Client: The target is a DUF1273 domain-containing protein from a Clostridiales bacterium.

Target sequence: MNLCNITPPEQTCCFTGHRRIQPSQVEELNKRLSSIIDTLYKEGVRHFRCGGALGFDSLAALAVIRSKREHSDIRLILILPCIDQTHGWSRADERIYERIRESADEVVYTATEYSRQNMLLRDRALVDGCGICVAYMNSASGGTGYTVRYAVRSGLRVLNLGKSAIPIFTTA

Starting nanobody sequence: EVQLVESGGGLVQAGGSLRLFCAASGFTVSSYAMAWLRQAPGKRREWVALILTDGYKLYADSVKDRFTISRDNAKNTVSLQMNSLKPEDTAIYFCARFSLFLPDLWGQGTQVTVSS

In silico complex, binder last:
Amino acid sequence: MNLCNITPPEQTCCFTGHRRIQPSQVEELNKRLSSIIDTLYKEGVRHFRCGGALGFDSLAALAVIRSKREHSDIRLILILPCIDQTHGWSRADERIYERIRESADEVVYTATEYSRQNMLLRDRALVDGCGICVAYMNSASGGTGYTVRYAVRSGLRVLNLGKSAIPIFTTA
Amino acid sequence: EVQLVESGGGLVQAGGSLRLFCAASGFTVSSYAMAWLRQAPGKRREWVALILTDGYKLYADSVKDRFTISRDNAKNTVSLQMNSLKPEDTAIYFCARFSLFLPDLWGQGTQVTVSS
């Protein structure tokens, strides 16, 4: 069954954020992610989408995996840009990525090869069909900025955990 | 009947402190994410503070370290302690209940005026 295509938007949350997270912020972000996922779960959200990149994507996916241990009806869906995303990553980062992939309930590849255009296609696929977006955005530029603007234009409820010009708790 | 009623607003000098209260009826505040938002004259409404169901707190950058959101489950209230107030904090302050990170219930608001 393709979970991406049958789930009501109000039950589906995507994550997007920067690839570099200051080590000093990781503990705080993990606490925030756990509390946010718990709140969303209590309100009926069951499907969580992550993009598979380093940084915030990995923290979010790991937080969902932890929550799955307490809530067996949580589903992790990976929306990945290409088959060889981890080319050039450290062995430690590759192991974390593989653990996340193995724990996912569905893995979707939006392209076969990396390109800037394929990354933007992945970003739209991550958002399409979701009702909620949780972001870690400190700058409105770049790929995270693009994804957040797309989510706002698409009517998603957006919560930003970083600094942003995008209003928290509003839709465009 | 569900409702939120804010109180505690008033006039205060810059550098002063004020505590706002939000009394909820018809539902339990600990079952929802609860927030304070504010609207200054001629400005769009902006969020100030959010308290999640497990008690985790989030703040807008402009009020971080000066404002504290709290919840009293026994009184079924949410409060906002505002310290080191600045003239730019002048606004109508609203308590709101959130569902899926969207406000679905508002209070009438309470005016806070910070004079220099």
């Amino acid at each position: 069954m393709n979970l991406c295509n049958i789930t009501p938007p109000e039950q589906t949350c995507c994550f997007t954020g920067h690839r570099r997270i200051q080590p000093s912020q990781v503990e705080e972000l993990n606490k925030r992610l756990s509390s946010i996922i718990d709140t969303l779960y209590k309100e009926g959200v069951r499907h969580f989408r992550c993009g598979g990149a380093l940084g915030f994507d990995s923290l979010a996916a790991l937080a969902v995996i932890r929550s799955k241990r307490e809530h067996s009806d949580i589903r992790l869906i990976l929306i990945l840009p290409c088959i060889d995303q981890t080319h050039g990553w450290s062995r430690a980062d590759e192991r974390i990525y593989e653990r996340i992939r193995e724990s996912a309930d569905e893995v979707v590849y939006t392209a076969t090869e990396y390109s800037r255009q394929n990354m933007l296609l992945r970003d739209r696929a991550l958002v399409d069909g979701c009702g909620i977006c949780v972001a870690y955005m400190n700058s409105a530029s770049g790929g995270t900025g693009y994804t957040v603007r797309y989510a706002v234009r698409s009517g998603l409820r957006v919560l930003n955990l970083g600094k942003s010009a995008i209003p928290i708790f509003t839709t465009a | 009947e569900v409702q939120l009623v804010e109180s505690g607003g008033g006039l205060v000098q810059a550098g002063g402190s004020l505590r706002l209260f939000c009394a909820a009826s018809g539902f339990t505040v600990s079952s929802y994410a609860m927030a304070w938002l504010r609207q200054a004259p001629g400005k769009r409404r902006e969020w100030v503070a959010l308290i999640l169901t497990d008690g985790y707190k989030l703040y807008a950058d402009s009020v971080k370290d000066r404002f504290t959101i709290s919840r009293d489950n026994a009184k079924n209230t949410v409060s906002l302690q505002m310290n080191s107030l600045k003239p730019e904090d002048t606004a109508i302050y609203f308590c709101a209940r959130f569902s899926l990170f969207l406000p679905d219930l508002w209070g009438q608001g309470t005016q806070v005026t910070v004079s220099s």

Consultant: The structures and effects discussed here are computed predictions rather than measurements, and real binding may differ.

Client: Numbering each chain sequentially, what does Y to F at position 56 of the nanobody do?

Consultant: The predicted effect is strongly negative. In CDR2, Y56 lies against the target's R32 and S35 and hydrogen-bonds to E28 and R32. Phenylalanine lacks the hydroxyl, and the mutant has no reliable docked structure, so those bonds may matter in this particular background. The starting design remains the parent.

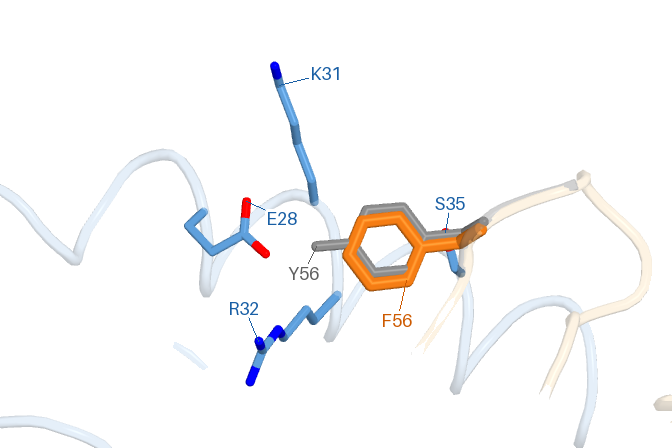
Y to F at position 56, with the old side chain gray, the new one orange, and target residues E28, K31, R32 and S35 blue. The close-ups each come from a single predicted structure, whose polar contacts are dashed; the text follows the consensus of the predictions, so the two can differ.

Client: What about S to V at position 99, in CDR3?

Consultant: It is predicted to be tolerated, and the parent stays. S99 hydrogen-bonds to the target's E43, whereas valine only grazes it. That bond appears dispensable.

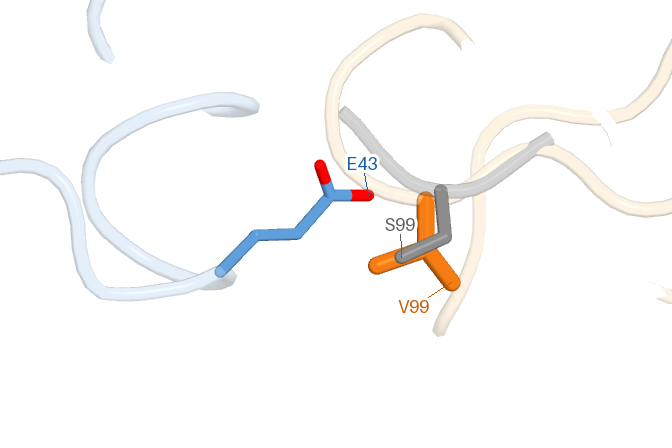
S to V at position 99, with target residue E43.

Client: And next door, F to V at position 98?

Consultant: This mutant outperforms the parent in silico and replaces it. F98 rests against the target's F169; valine gives that up and just brushes E43. Meanwhile, the binder's F101 gains contact with the target's I132, so a smaller residue may let CDR3 settle more favorably.

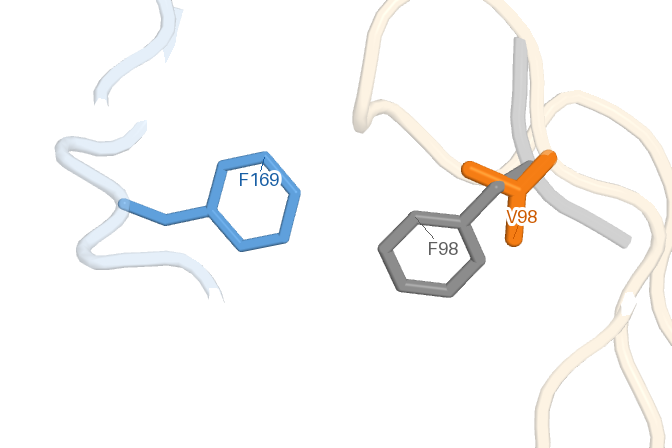
F to V at position 98, with target residue F169.

Client: How does Y to R at position 56 fare?

Consultant: It is predicted to be severely damaging, so the V98 parent stays. Here Y56 hydrogen-bonds to the target's E28 and lies along R32 and S35; with arginine, no convincing complex emerges. Although arginine could pair with E28, it sacrifices the ring and may be repelled by R32.

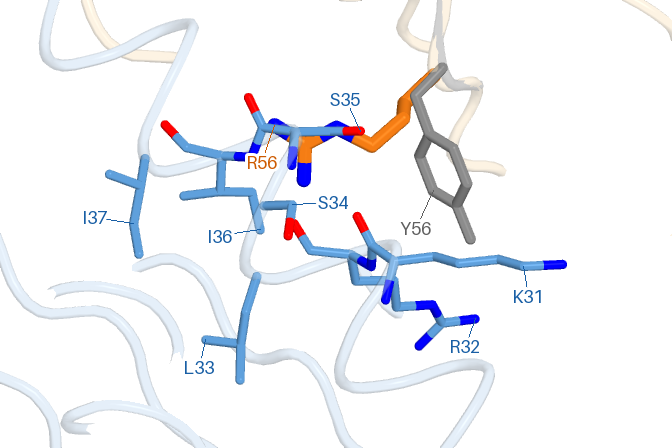
Y to R at position 56, overlaid on the parent's pose, with target residues including K31, R32, S35 and I36.

Client: What happens with Y to L at position 59?

Consultant: The predicted effect is neutral, and the substitution is not kept. This CDR2 tyrosine only skims the target's loop residues A165 and I166, and leucine still skims I166. Little seems to depend on the ring.

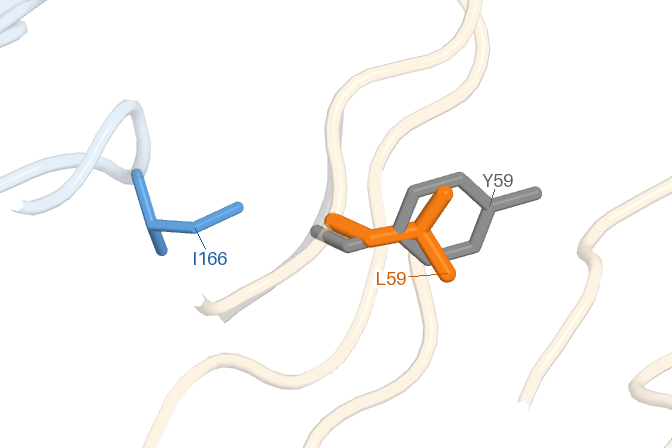
Y to L at position 59, with target residue I166.

Client: And T to D at position 53, also in CDR2?

Consultant: That mutant underperforms badly in silico and is dropped. T53 lightly touches T39 and K42 on a target helix, while the aspartate mutant cannot be placed with confidence. The binder's D54 already sits near the target's D38, so more negative charge may add repulsion despite the nearby lysine.

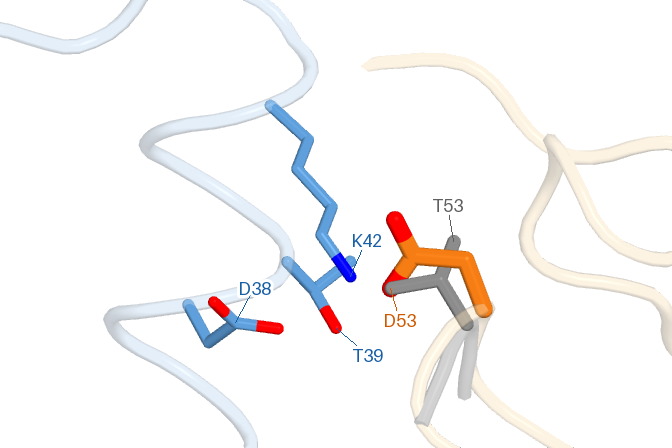
T to D at position 53, overlaid on the parent's pose, with target residues D38, T39 and K42.

Client: What does Y to F at position 56 do now that the parent carries V98?

Consultant: This time it is predicted to be tolerated, though it does not displace the parent. Phenylalanine loses the hydrogen bond to the target's E28 but preserves the packing against R32 and S35. The ring seems sufficient here. The contacts don't establish why the starting design is so much more sensitive.

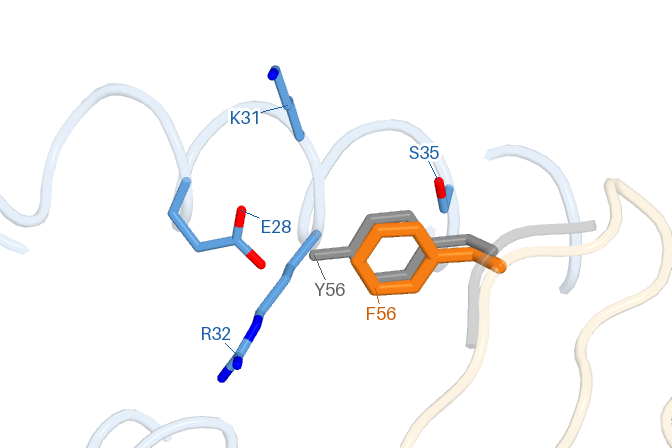
Y to F at position 56, with target residues E28, K31, R32 and S35.

Client: And Y to K at position 56?

Consultant: The predicted effect is sharply negative, so tyrosine stays. No dependable pose replaces the one in which Y56 meets the target's E28, R32 and S35. As with arginine, a flexible, positive side chain is probably a poor substitute for a flat ring against R32.

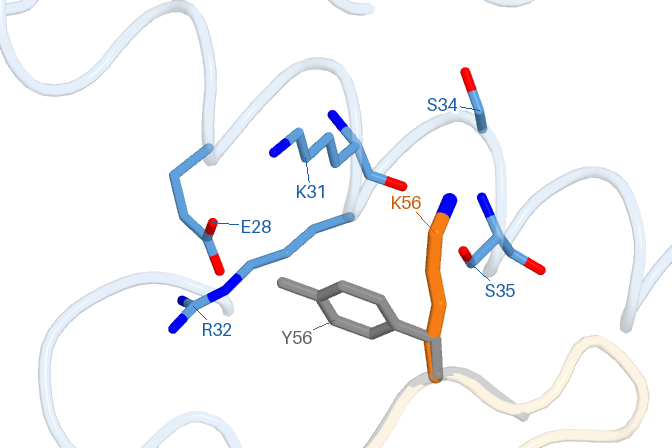
Y to K at position 56, overlaid on the parent's pose, with target residues E28, K31, R32, S34 and S35.

Client: What comes of L to G at position 50, in CDR2?

Consultant: It underperforms in silico and is set aside. L50 makes glancing contact with the target's P167, and glycine makes no consistent contact. The binder's F101 actually gains packing against the target's V134 and R157, so contacts alone don't explain the decline. Leucine may support the nanobody's own structure, which glycine could loosen.

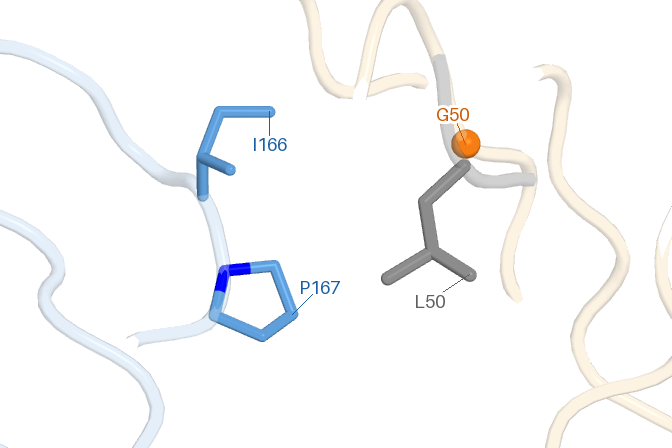
L to G at position 50, with target residues I166 and P167.

Client: How about L to F at position 58?

Consultant: It performs on a par with the parent in silico, so leucine stays. In CDR2, L58 brushes the target's R32, A165 and I166, while phenylalanine sits more fully against R32, I36 and L161. There is apparently room for a ring, but filling it brings no predicted advantage.

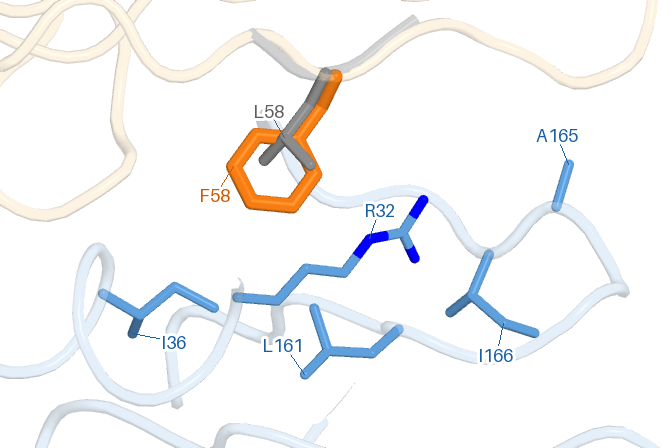
L to F at position 58, with target residues R32, I36, L161, A165 and I166.

Client: In CDR3, what does L to W at position 102 do?

Consultant: Tryptophan is predicted to be tolerated, leaving the parent unchanged. It retains leucine's packing against the target's R157 and F169 and also reaches T170. Leucine seems to supply what this position needs already.

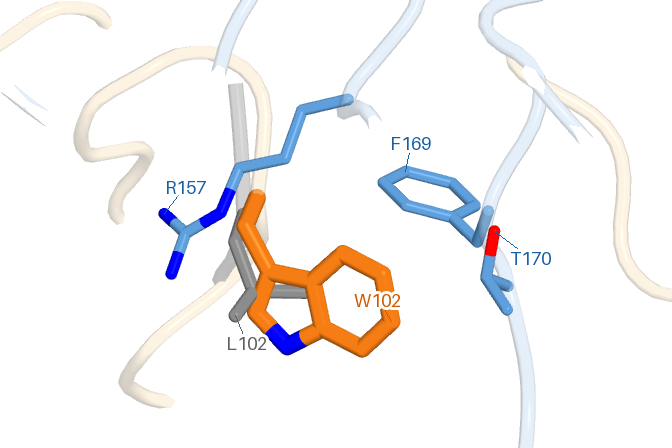
L to W at position 102, with target residues R157, F169 and T170.

Client: And S to D at position 99?

Consultant: The predicted effect is negligible, and serine stays. In this parent, S99 has a backbone hydrogen bond with the target's R157. Aspartate loses it and sits near the similarly charged E43. Both changes look unfavorable, so the contacts don't explain the tolerance, though it echoes the valine result.

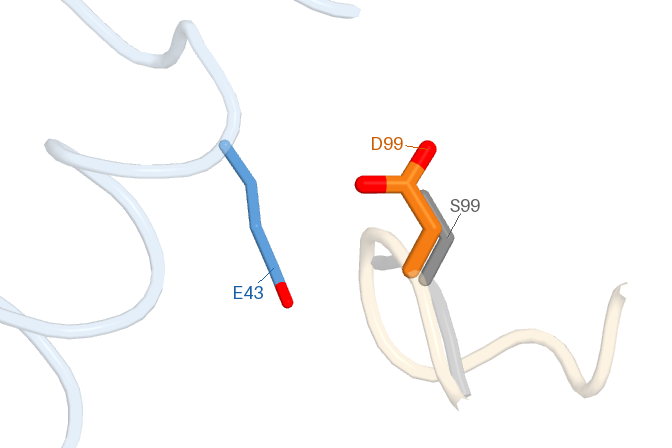
S to D at position 99, with target residue E43.

Client: What about A to Y at position 33, in CDR1?

Consultant: It is predicted to be highly damaging and is not carried forward. A33 only just reaches the target's E43, and with tyrosine the nanobody has no well-defined placement. A bulky ring may not fit between this position and the target helix.

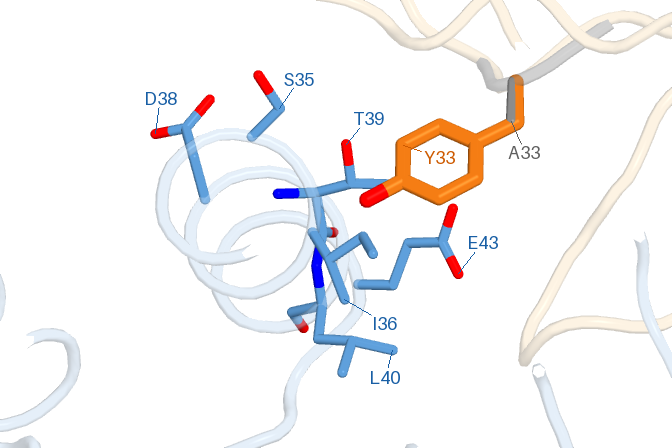
A to Y at position 33, overlaid on the parent's pose, with target residues including I36, T39, L40 and E43.

Client: How does T to I at position 53 fare?

Consultant: The predicted effect is strongly positive, and this mutant becomes the parent. Where threonine merely grazes the target's T39 and K42, isoleucine nestles against both, with a backbone hydrogen bond to T39. The binder's F101 also gains contact with the target's V134. A larger nonpolar side chain plausibly suits the methyl of T39 and the hydrocarbon stem of K42, which would also fit aspartate's poor showing.

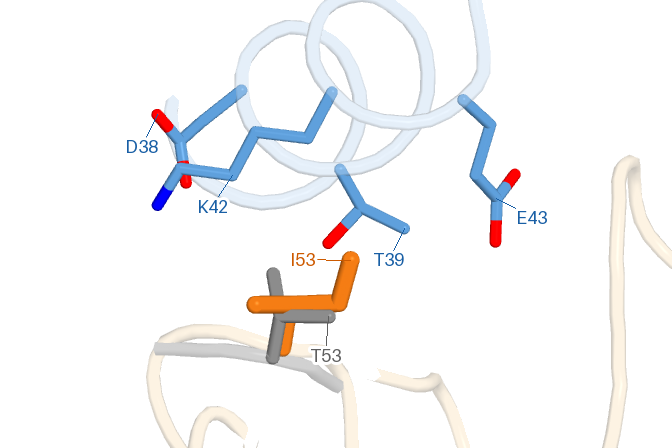
T to I at position 53, with target residues D38, T39, K42 and E43.

Client: And F to L at position 101, in CDR3?

Consultant: Leucine is predicted to be advantageous and is kept. F101 contacts the target's L40, I132, V134 and L159, whereas L101 lies against the strand residues I132, R157, V158 and L159. Elsewhere, the binder's L58 gains packing with the target's A165, and framework D61 touches and hydrogen-bonds to the target's S164. The binder's L100 loses its packing against I132 and R157. Leucine may fit the strands better, or the benefit may come from this wider adjustment.

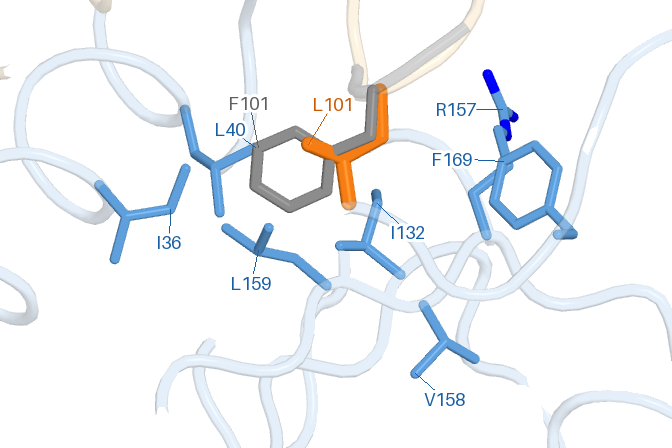
F to L at position 101, with target residues including L40, I132, R157, V158 and L159.

Client: Which design comes out best overall?

Consultant: The one combining F to V at position 98, T to I at position 53 and F to L at position 101. It far outperforms the starting nanobody in silico, with a confidently predicted interface.

Its sequence is: EVQLVESGGGLVQAGGSLRLFCAASGFTVSSYAMAWLRQAPGKRREWVALILIDGYKLYADSVKDRFTISRDNAKNTVSLQMNSLKPEDTAIYFCARVSLLLPDLWGQGTQVTVSS

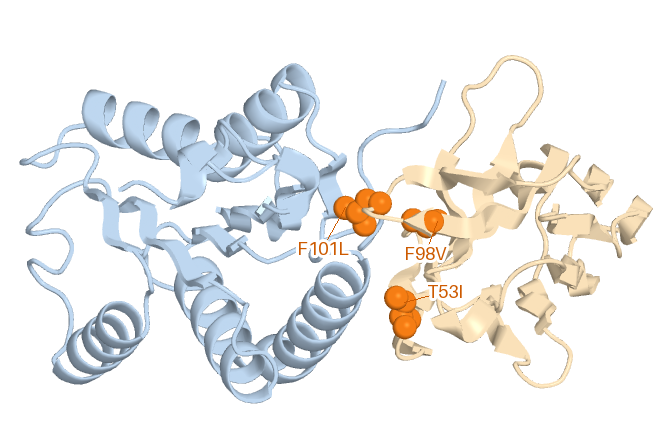
The whole final complex, with the target pale blue, the binder pale orange and the side chains that differ from the start as orange spheres.

Client: So what does this target want from a binder?

Consultant: The predictions favor a CDR2 that lies along the target's helical face from E28 to K42. On the binder, that means nonpolar L52 and I53, a hydrogen bond from D54 to the target's S35, and an aromatic ring at position 56, where tyrosine is the safer choice across backgrounds.

In CDR3, they favor valine at 98 and leucine at 101 over phenylalanine, with L101 against the target's strands. The binder's L100 provides backbone hydrogen bonds with the target's E43 and R157, and L102 rests against R157. Framework W47 and D61 engage the target loop from K163 to P167.

Binder positions 58, 59, 99 and 102 accept the substitutions tried without predicted gain, even when contacts are added. The predictions argue against positive charge at 56, aspartate at 53, a bulky ring at 33 and glycine at 50.